The binder covered a patch near the C-terminal end of the target sequence, where a helix and its neighbouring loops presented aromatic rings, prolines and several positively charged side chains. The target was a peptidase M15B domain-containing protein from Actinomycetota, and the binder was a 79-residue minibinder.

Target sequence: MVASGRVVVAVVLLATTTASAWGADARGAQSGSGITTIEALTANAVIPSPPAALLPRATASSPASPPTSTQRTSRSLPRAEFRTDDGRTVVCSGLVPDIGTNGHVPDASMCDLWQAPYRDRADAVVTLTQLNDMYTARFGEPMCLTSGYRTLEEQAALRRRTPQLAAPVGLSNHGWGLAVDFCKETYTGARGAWLRANGPMFDWDNPAWARTGRGGPFEPWHWEYVPGVKALIAAGLE

Starting binder: PKYRLDLTVDPSDPGYPYFDSAEDLEAFLEMQFDVMEDFLGDEDSWAAGDDGDKSYLLGLRKVREAGEGVNAPRVRRLN

Predicted complex (target, then binder):
């Protein structure tokens, strides 16, 4: 049955293969060396790193040398504190002692988001909360969510209901706690335009593979914490 | 039997979507048409899209318009 009174239409759909090239390099045109220079300036006269062949190899259980491999190198143990829509106060350290596996991220590495029952990896929550504070100041209410972290079981259930739309079990970045889906009112209109302009400043983005429609649906609601995804790709985990 | 959209001339493209049934293809298109309407009908949403977003959304519009004309949409069965 055609719910909208329309029949199935065969058509030419255009997509680009390069858009799906491993959003591995977030946006492909990331600021590159400029970001590295800024990190050096904020660290004051940073001494050049030795060649990679001389660096000690870290184990997977220390995601961990925070100063060398994670976005939490400096200042700080980034931290967020906010109230949830169900009245709780969340204090999120931003620390990720163990990244876990897809669909099984340990609770110690997770924080609740401002909208129950959603949660994500602690470092992702800190930056998303900063973006949400700016969004709330602009629009008078927080960004609206329809998804956050998904366990393997949750992803399997989603896949069974919508096999043509859901990523295979274990292959969604929701399973790493690095993705959210926004409600329509957040990703469309003036709010959506604002989000596209400002989200990358806080290390969140609607990745290119979710925007071109090639090989899957156009997903303007699906946003990812870019540093976390890049680290997974570099480790061969994505 | 497998079904797919009748896309561009290069069916060997690895991103080419396939569907196990016409019902699955219809569900995919209905969801994509809903997204399309949200973006085509909103000046801010449209302006925020890049050239790839706009090309895709205009392609979906042509798909829906062809289904509203005298020509039935085509769903190609794969063996």
């Amino acid at each position: 049955m055609v719910a909208s009174g329309r029949v199935v239409v065969a058509v030419v759909l255009l997509a680009t293969t390069t858009a799906s090239a491993w959003g591995a390099d977030a946006r492909g045109a990331q600021s590159g060396s400029g970001i590295t220079t800024i990190e050096a300036l904020t660290a004051n006269a940073v001494i050049p790193s030795p060649p990679a062949a001389l660096l000690p190899r870290a184990t997977a259980s220390s995601p961990a040398s925070p100063p060398t491999s994670t976005q939490r190198t400096s200042r700080s143990l980034p931290r967020a504190e906010f109230r949830t829509d169900d009245g709780r106060t969340v204090v999120c350290s931003g620390l990720v002692p163990d990244i876990g596996t897809n669909g099984h991220v340990p609770d110690a590495s997770m924080c609740d988001l401002w909208q129950a029952p959603y949660r994500d990896r602690a470092d992702a929550v800190v930056t998303l909360t900063q973006l949400n504070d700016m969004y709330t100041a602009r629009f008078g209410e927080p960004m609206c969510l329809t998804s956050g972290y998904r366990t393997l079981e949750e992803q399997a259930a989603l896949r069974r209901r919508t096999p043509q739309l859901a990523a295979p079990v274990g292959l969604s970045n929701h399973g790493w706690g690095l993705a959210v889906d926004f409600c329509k009112e957040t990703y469309t209109g003036a709010r959506g335009a604002w989000l596209r302009a400002n989200g990358p400043m806080f290390d969140w983005d609607n990745p290119a593979w979710a925007r071109t429609g090639r090989g899957g649906p156009f997903e303007p609601w699906h946003w990812e914490y870019v540093p976390g995804v890049k680290a997974l790709i570099a480790a061969g985990l994505e | 039997p497998k079904y797919r959209l009748d896309l561009t001339v290069d069916p060997s493209d690895p991103g080419y979507p396939y569907f196990d049934s016409a019902e699955d293809l219809e569900a995919f298109l209905e969801m994509q048409f809903d997204v399309m309407e949200d973006f085509l009908g909103d000046e801010d949403s449209w302006a925020a899209g890049d050239d790839g977003d706009k090309s895709y959304l205009l392609g979906l519009r042509k798909v829906r318009e062809a289904g509203e004309g005298v020509n039935a949409p085509r769903v190609r069965r794969l063996n």

All structures and binding effects described here were computed, and none was measured at the bench. Each step mutated the current lead, meaning the best design up to that point, and was compared with it.

## Step 1: G49L

With G49L, in the loop after its second helix, the binder was predicted to bind far better. Glycine had made no steady contact, whereas leucine brushed target R196 and F218, and the binder shifted its position. Such light contacts hardly explained so large a gain, though a bulky nonpolar side chain may have sheltered the edge of the interface or steadied the loop. This variant became the current lead.

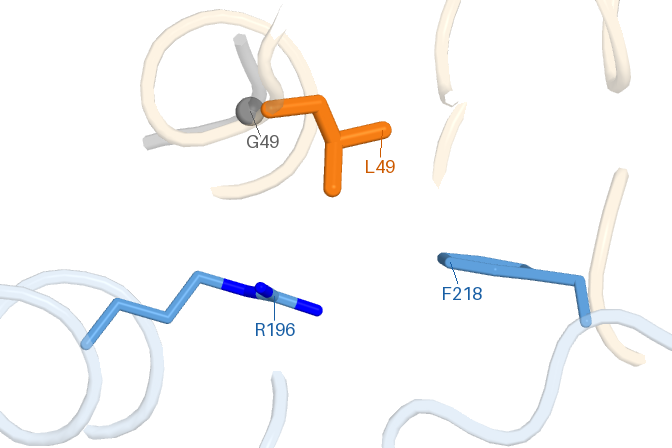
G49L beside target R196 and F218, with the old residue in gray, the new one in orange and target residues in blue. Dashes in these pictures mark polar contacts in a single prediction; only those that persist from model to model count as bonds in the text.

## Step 2: M31H+F39A+D42T+E43Q

The combination M31H+F39A+D42T+E43Q was predicted to bind far worse and was dropped. It could not be placed reliably on the target. In the lead's first helix, M31 had rested against target P217 and W221, and F39 against target Y187, T188, F218 and P220. Binder D42 had only grazed target G189, and binder E43 had no lasting partner. Losing nonpolar packing from the first helix seemed the likeliest cause, although no mutation was isolated.

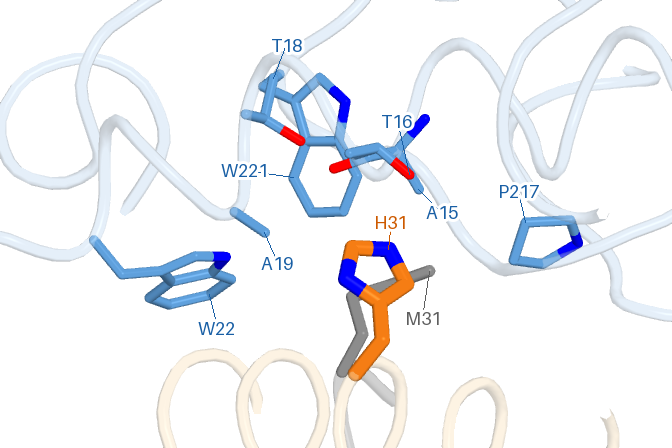
M31H with nearby target residues, including P217 and W221.

## Step 3: D20N

D20N left predicted binding about the same. This binder loop position made no persistent contact as either aspartate or asparagine, so its charge appeared to matter little. The pose moved and binder M31 picked up packing against target L14, with no evident benefit. The current lead kept D20.

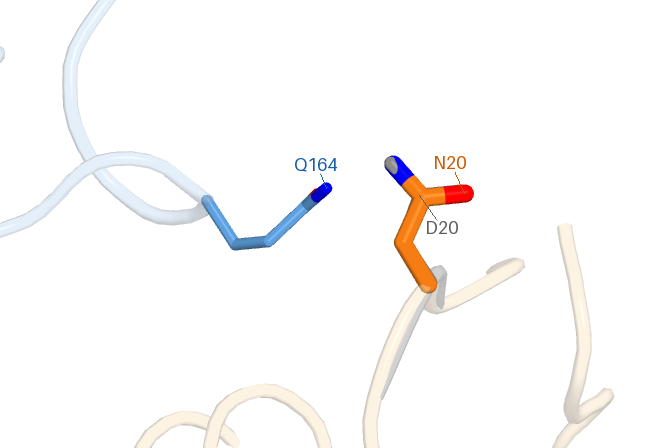
D20N shown with target Q164.

## Step 4: Y56F

Y56F, in the binder's third helix, was predicted to bind worse. Tyrosine had lain against target T212, G213 and F218. Phenylalanine kept T212 and F218 but lost G213, and in the altered pose binder M31 came away from target P217. The hydroxyl may have helped seat the ring along this target loop, though no specific hydrogen bond accounted for the difference. Tyrosine stayed.

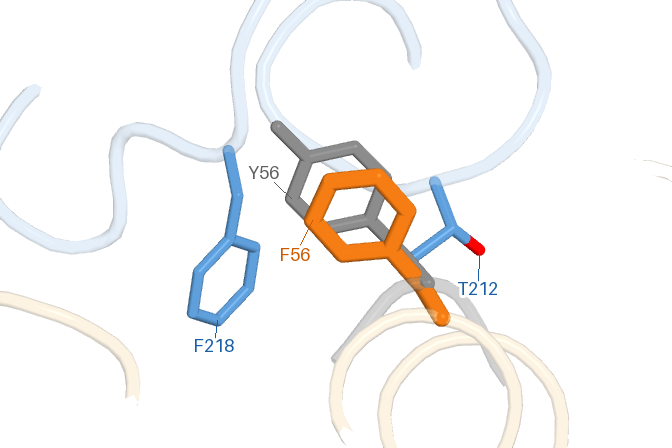
Y56F beside target T212 and F218.

## Step 5: L49V

Predicted binding was worse with L49V. The shorter side chain still grazed target R196 but no longer reached target F218. The binder moved, and its F28 gained packing on target L165 without making up the difference. Nonpolar character alone therefore seemed insufficient at binder position 49, where leucine's reach or shape probably mattered too. The current lead retained L49.

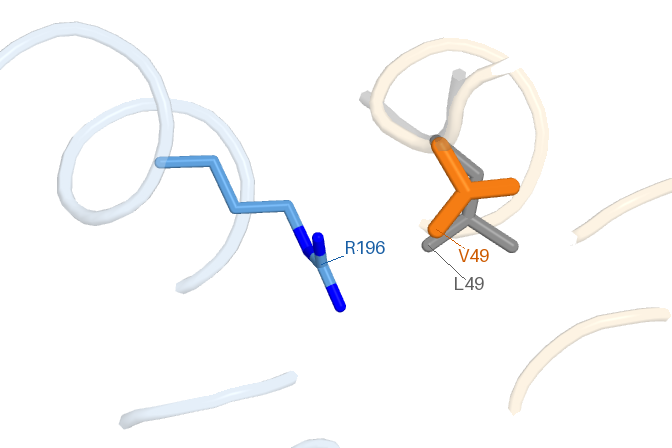
L49V beside target R196.

## Step 6: P17V

The P17V variant was predicted to bind better. In the binder's second strand, proline had made slight contact with target G213, while valine packed against target G215. The pose changed, and the salt bridge from binder D50 to target R211 was lost. Valine generally suits a strand better than proline, which lacks a backbone NH, so the gain may have come from strand geometry as much as from the new contact. V17 was carried forward with L49.

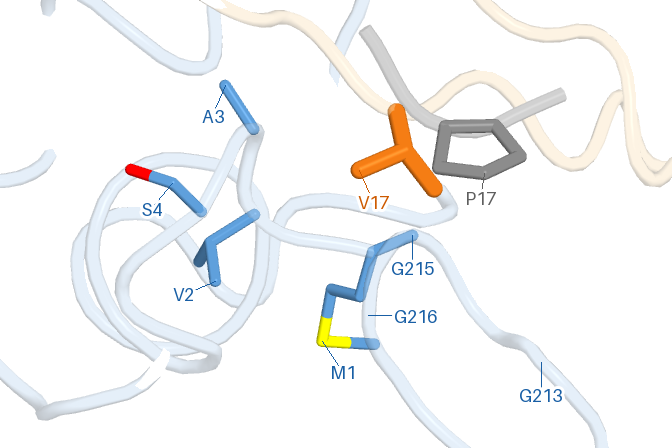
P17V with target residues including G213, G215 and G216.

## Step 7: G15D+V17K+F28Y+Y56F

Together, G15D+V17K+F28Y+Y56F gave a design predicted to bind worse. Binder D15 lost glycine's faint contact with target G213, and binder K17 only skimmed target G215 and G216. In the first helix, F28 had packed against target L165, G216 and P217, of which tyrosine kept only P217. Binder F56 this time preserved the contacts of Y56.

In the shifted pose, binder D50 regained its salt bridge to target R211, while binder D53 formed one with target R196 and a hydrogen bond to the target T212 backbone. These polar gains apparently did not offset the thinner packing, and Y56F had already been unfavorable alone. None of the mutations was kept.

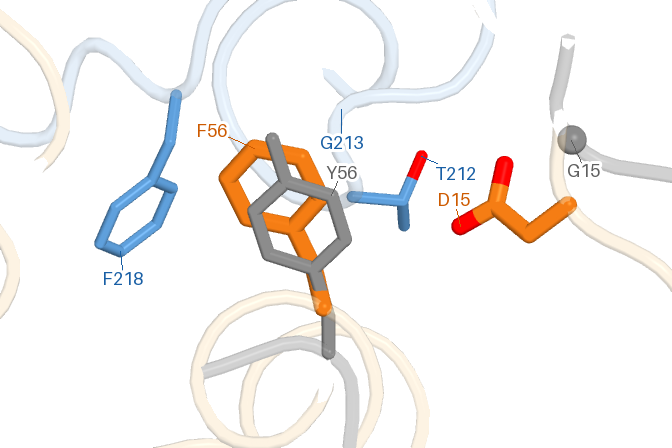
Y56F and G15D with target T212, G213 and F218.

## Step 8: Y16T+D24F+F28W+V35Y

For Y16T+D24F+F28W+V35Y, the prediction was far worse binding, with no dependable bound arrangement. In the current lead, Y16 had lightly touched target G215, D24 had packed against target Q164, and F28 had covered target L165, G216 and P217. Binder V35 had nestled among target F218, P220 and W221, where a tyrosine might well have been too large. With several side chains on the first helix enlarged at once, crowding was plausible but could not be traced to one position. The lead was unchanged.

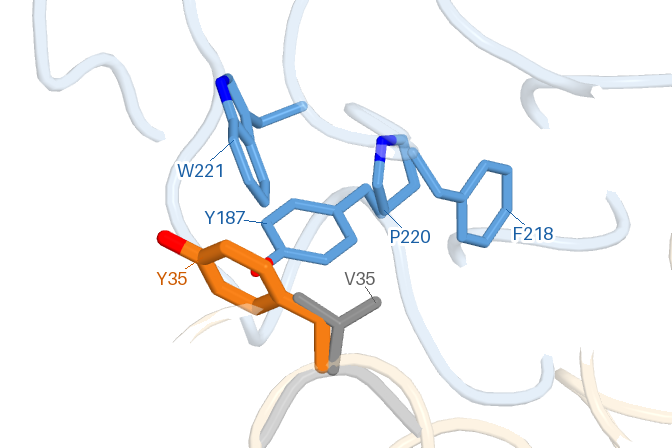
V35Y with target Y187, F218, P220 and W221.

## Step 9: D13H+V17I+F28I+D53E

The design carrying D13H+V17I+F28I+D53E was predicted to bind better and became the current lead. In the binder's third helix, E53 kept aspartate's packing against target R211 and F218 and added a salt bridge to target R196.

The other mutated positions lost contact as the pose shifted. Binder H13 gave up a light touch on target R214, binder I17 lacked valine's packing on target G215, and binder I28 only brushed target L165 and P217. Glutamate's extra reach was an appealing explanation, but it was not tested alone, and isoleucine may also have preserved valine's suitability for a strand. The gain belonged to the set.

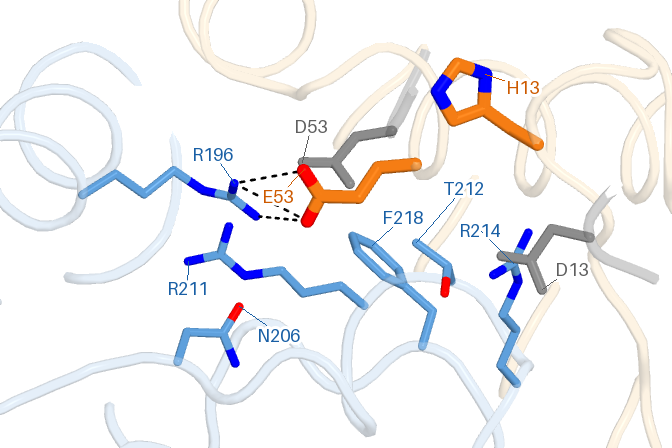
D53E and D13H with target residues including R196, R211, R214 and F218.

## Step 10: L49D

L49D was predicted to bind far worse and was rejected. Aspartate lost leucine's light contacts with target R196 and F218, and the interface rearranged. Binder A48 left target A193, binder E53 lost its salt bridge to target R196, and binder Y56 left target G213. New packing of binder I28 and M31 on target P217, and a hydrogen bond from the binder S45 backbone to target R196, did not compensate. Another negative charge near binder D50 and E53 may have unsettled a region that leucine had helped to organize.

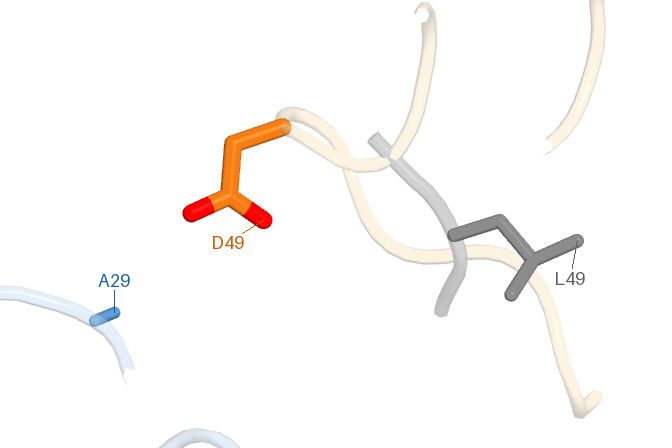
L49D shown with target A29.

## Step 11: A48K

A48K, in the binder's second helix, led to worse predicted binding. Both alanine and lysine packed against target A193, so although the pose moved, the contacts did not explain the result. A long, positive side chain may have been poorly suited to a target helix that also carried R196. Alanine was retained.

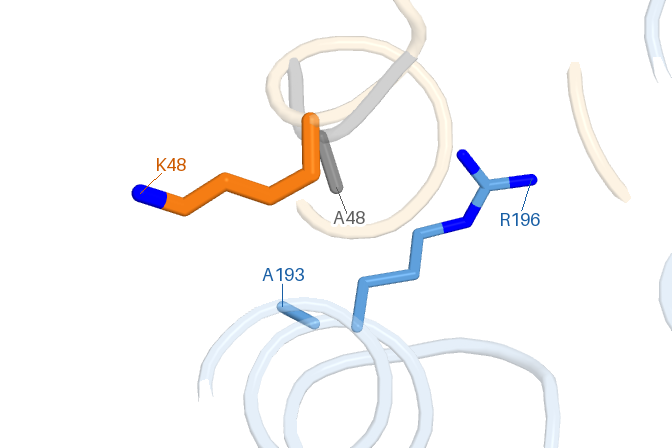
A48K beside target A193 and R196.

## Step 12: F39S

After F39S, the binder was predicted to bind worse. The phenylalanine ring had spanned target Y187, T188, F218 and P220, and serine held on to none of them. The repositioned binder gained packing from I28 to target P217 and a salt bridge from E53 to target R211, but these apparently could not replace the ring's broad nonpolar contact. F39 remained in the current lead.

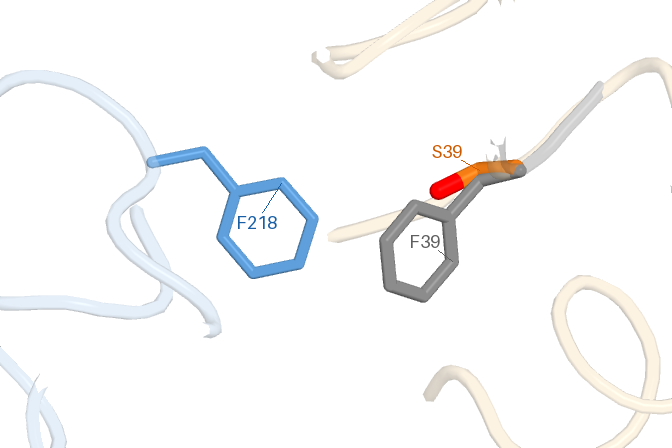
F39S shown with target F218.

## Step 13: Q32F+D38Y+A48I+E53Y

Q32F+D38Y+A48I+E53Y was predicted to bind far worse, and its placement on the target was too uncertain to read. Binder Q32 had packed against target P217 and F218 and hydrogen-bonded to the F218 backbone. Binder D38 and E53 had formed salt bridges with target K184 and R196, respectively, and binder A48 had sat against target A193. The replacements removed the amide and both charges while adding bulk, any of which could have contributed. The set was discarded.

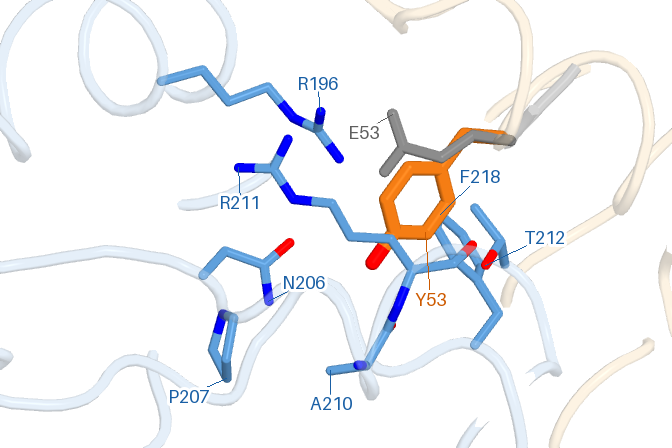
E53Y with target residues including R196, R211 and F218.

## Step 14: H13N

The H13N variant was predicted to bind about as well as the current lead. Neither residue at this binder loop position engaged the target steadily, despite a change in pose. The result suggested that histidine itself had not been essential to the gain in step 9. The lead kept H13.

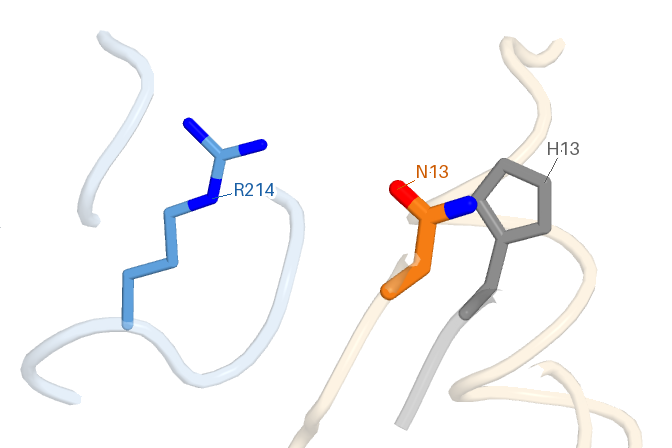
H13N shown with target R214.

## Step 15: Q32Y+V35F+S45E+Y56F

With Q32Y+V35F+S45E+Y56F, predicted binding was far worse, and no trustworthy complex emerged. Binder Q32 and S45 had hydrogen-bonded to the backbones of target F218 and G189, respectively. Binder V35 had fitted against target F218, P220 and W221, and binder Y56 along target T212, G213 and F218. New rings on neighbouring turns of the first helix may have crowded the interface, while glutamate could not donate a hydrogen bond as serine had. The effects could not be separated, and nothing was carried forward.

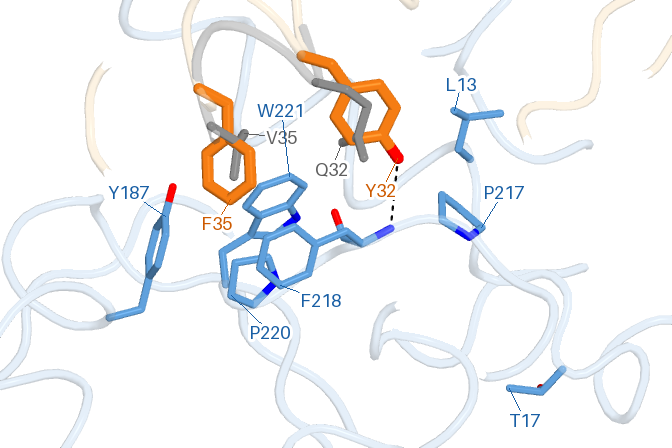
V35F and Q32Y with target residues including P217, F218, P220 and W221.

## Step 16: Y16L

Y16L made little difference to predicted binding. In the binder's second strand, tyrosine had skimmed target T212 and G213. After a shift in pose, binder L16 and Y18 both made backbone-to-backbone hydrogen bonds with target G215. Binder Y18 also packed on that glycine, and binder M31 on target P217. Why these added contacts brought no gain was unclear, and the mutation was not adopted.

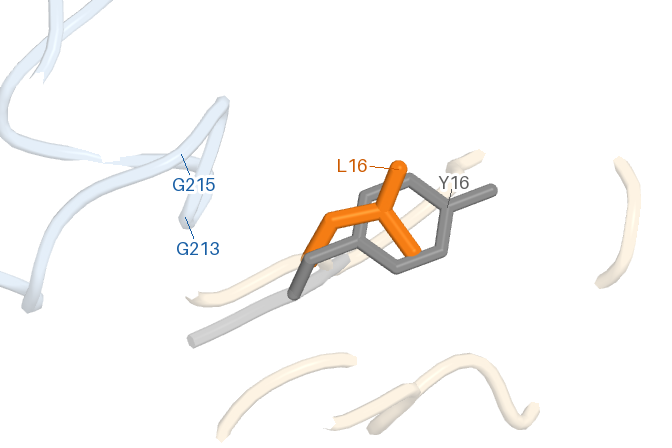
Y16L beside target G213 and G215.

## The best design and what the target favored

The design from step 9 ranked best overall and was predicted to bind far better than the start, with a confidently modelled interface. It differed from the start by D13H+P17I+F28I+G49L+D53E.

Final binder: PKYRLDLTVDPSHPGYIYFDSAEDLEAILEMQFDVMEDFLGDEDSWAALDDGEKSYLLGLRKVREAGEGVNAPRVRRLN

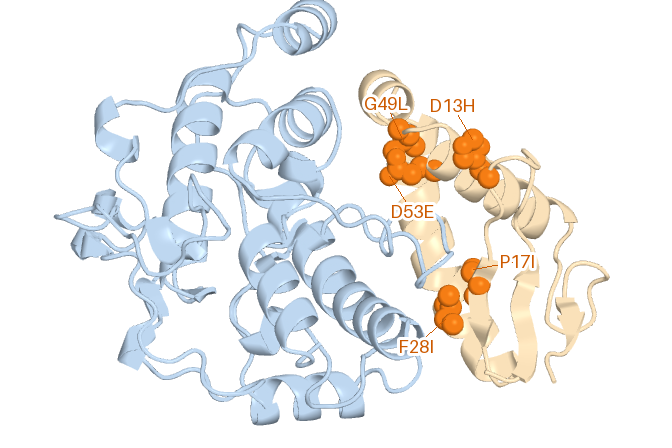
The final complex, with the target in pale blue, the binder in pale orange and side chains that differ from the start as orange spheres.

The predictions favored a binder built around target F218 and its neighbours P217, P220 and W221. The binder's first helix supplied nonpolar M31, compact V35 and aromatic F39, along with Q32, whose amide reached the target backbone. Its third helix added Y56 and L57, with tyrosine preferred to phenylalanine at position 56. Around this core, acidic binder residues D38, D50 and E53 paired with target K184, R211 and R196, respectively, while small binder residues S45 and A48 met target G189 and A193.

The predictions also favored leucine at binder position 49 over glycine, valine or aspartate, despite its slight contacts, and a strand-friendly residue over proline at position 17. Binder positions 13, 16 and 20 tolerated the single mutations tried. The clearest things to avoid in the binder were an acid at 49, lysine at 48 and loss of the ring at 39. Aromatic residues at 32 or 35, or in place of the acids at 38 and 53, also looked unfavorable for predicted binding, though that evidence came only from combined mutations.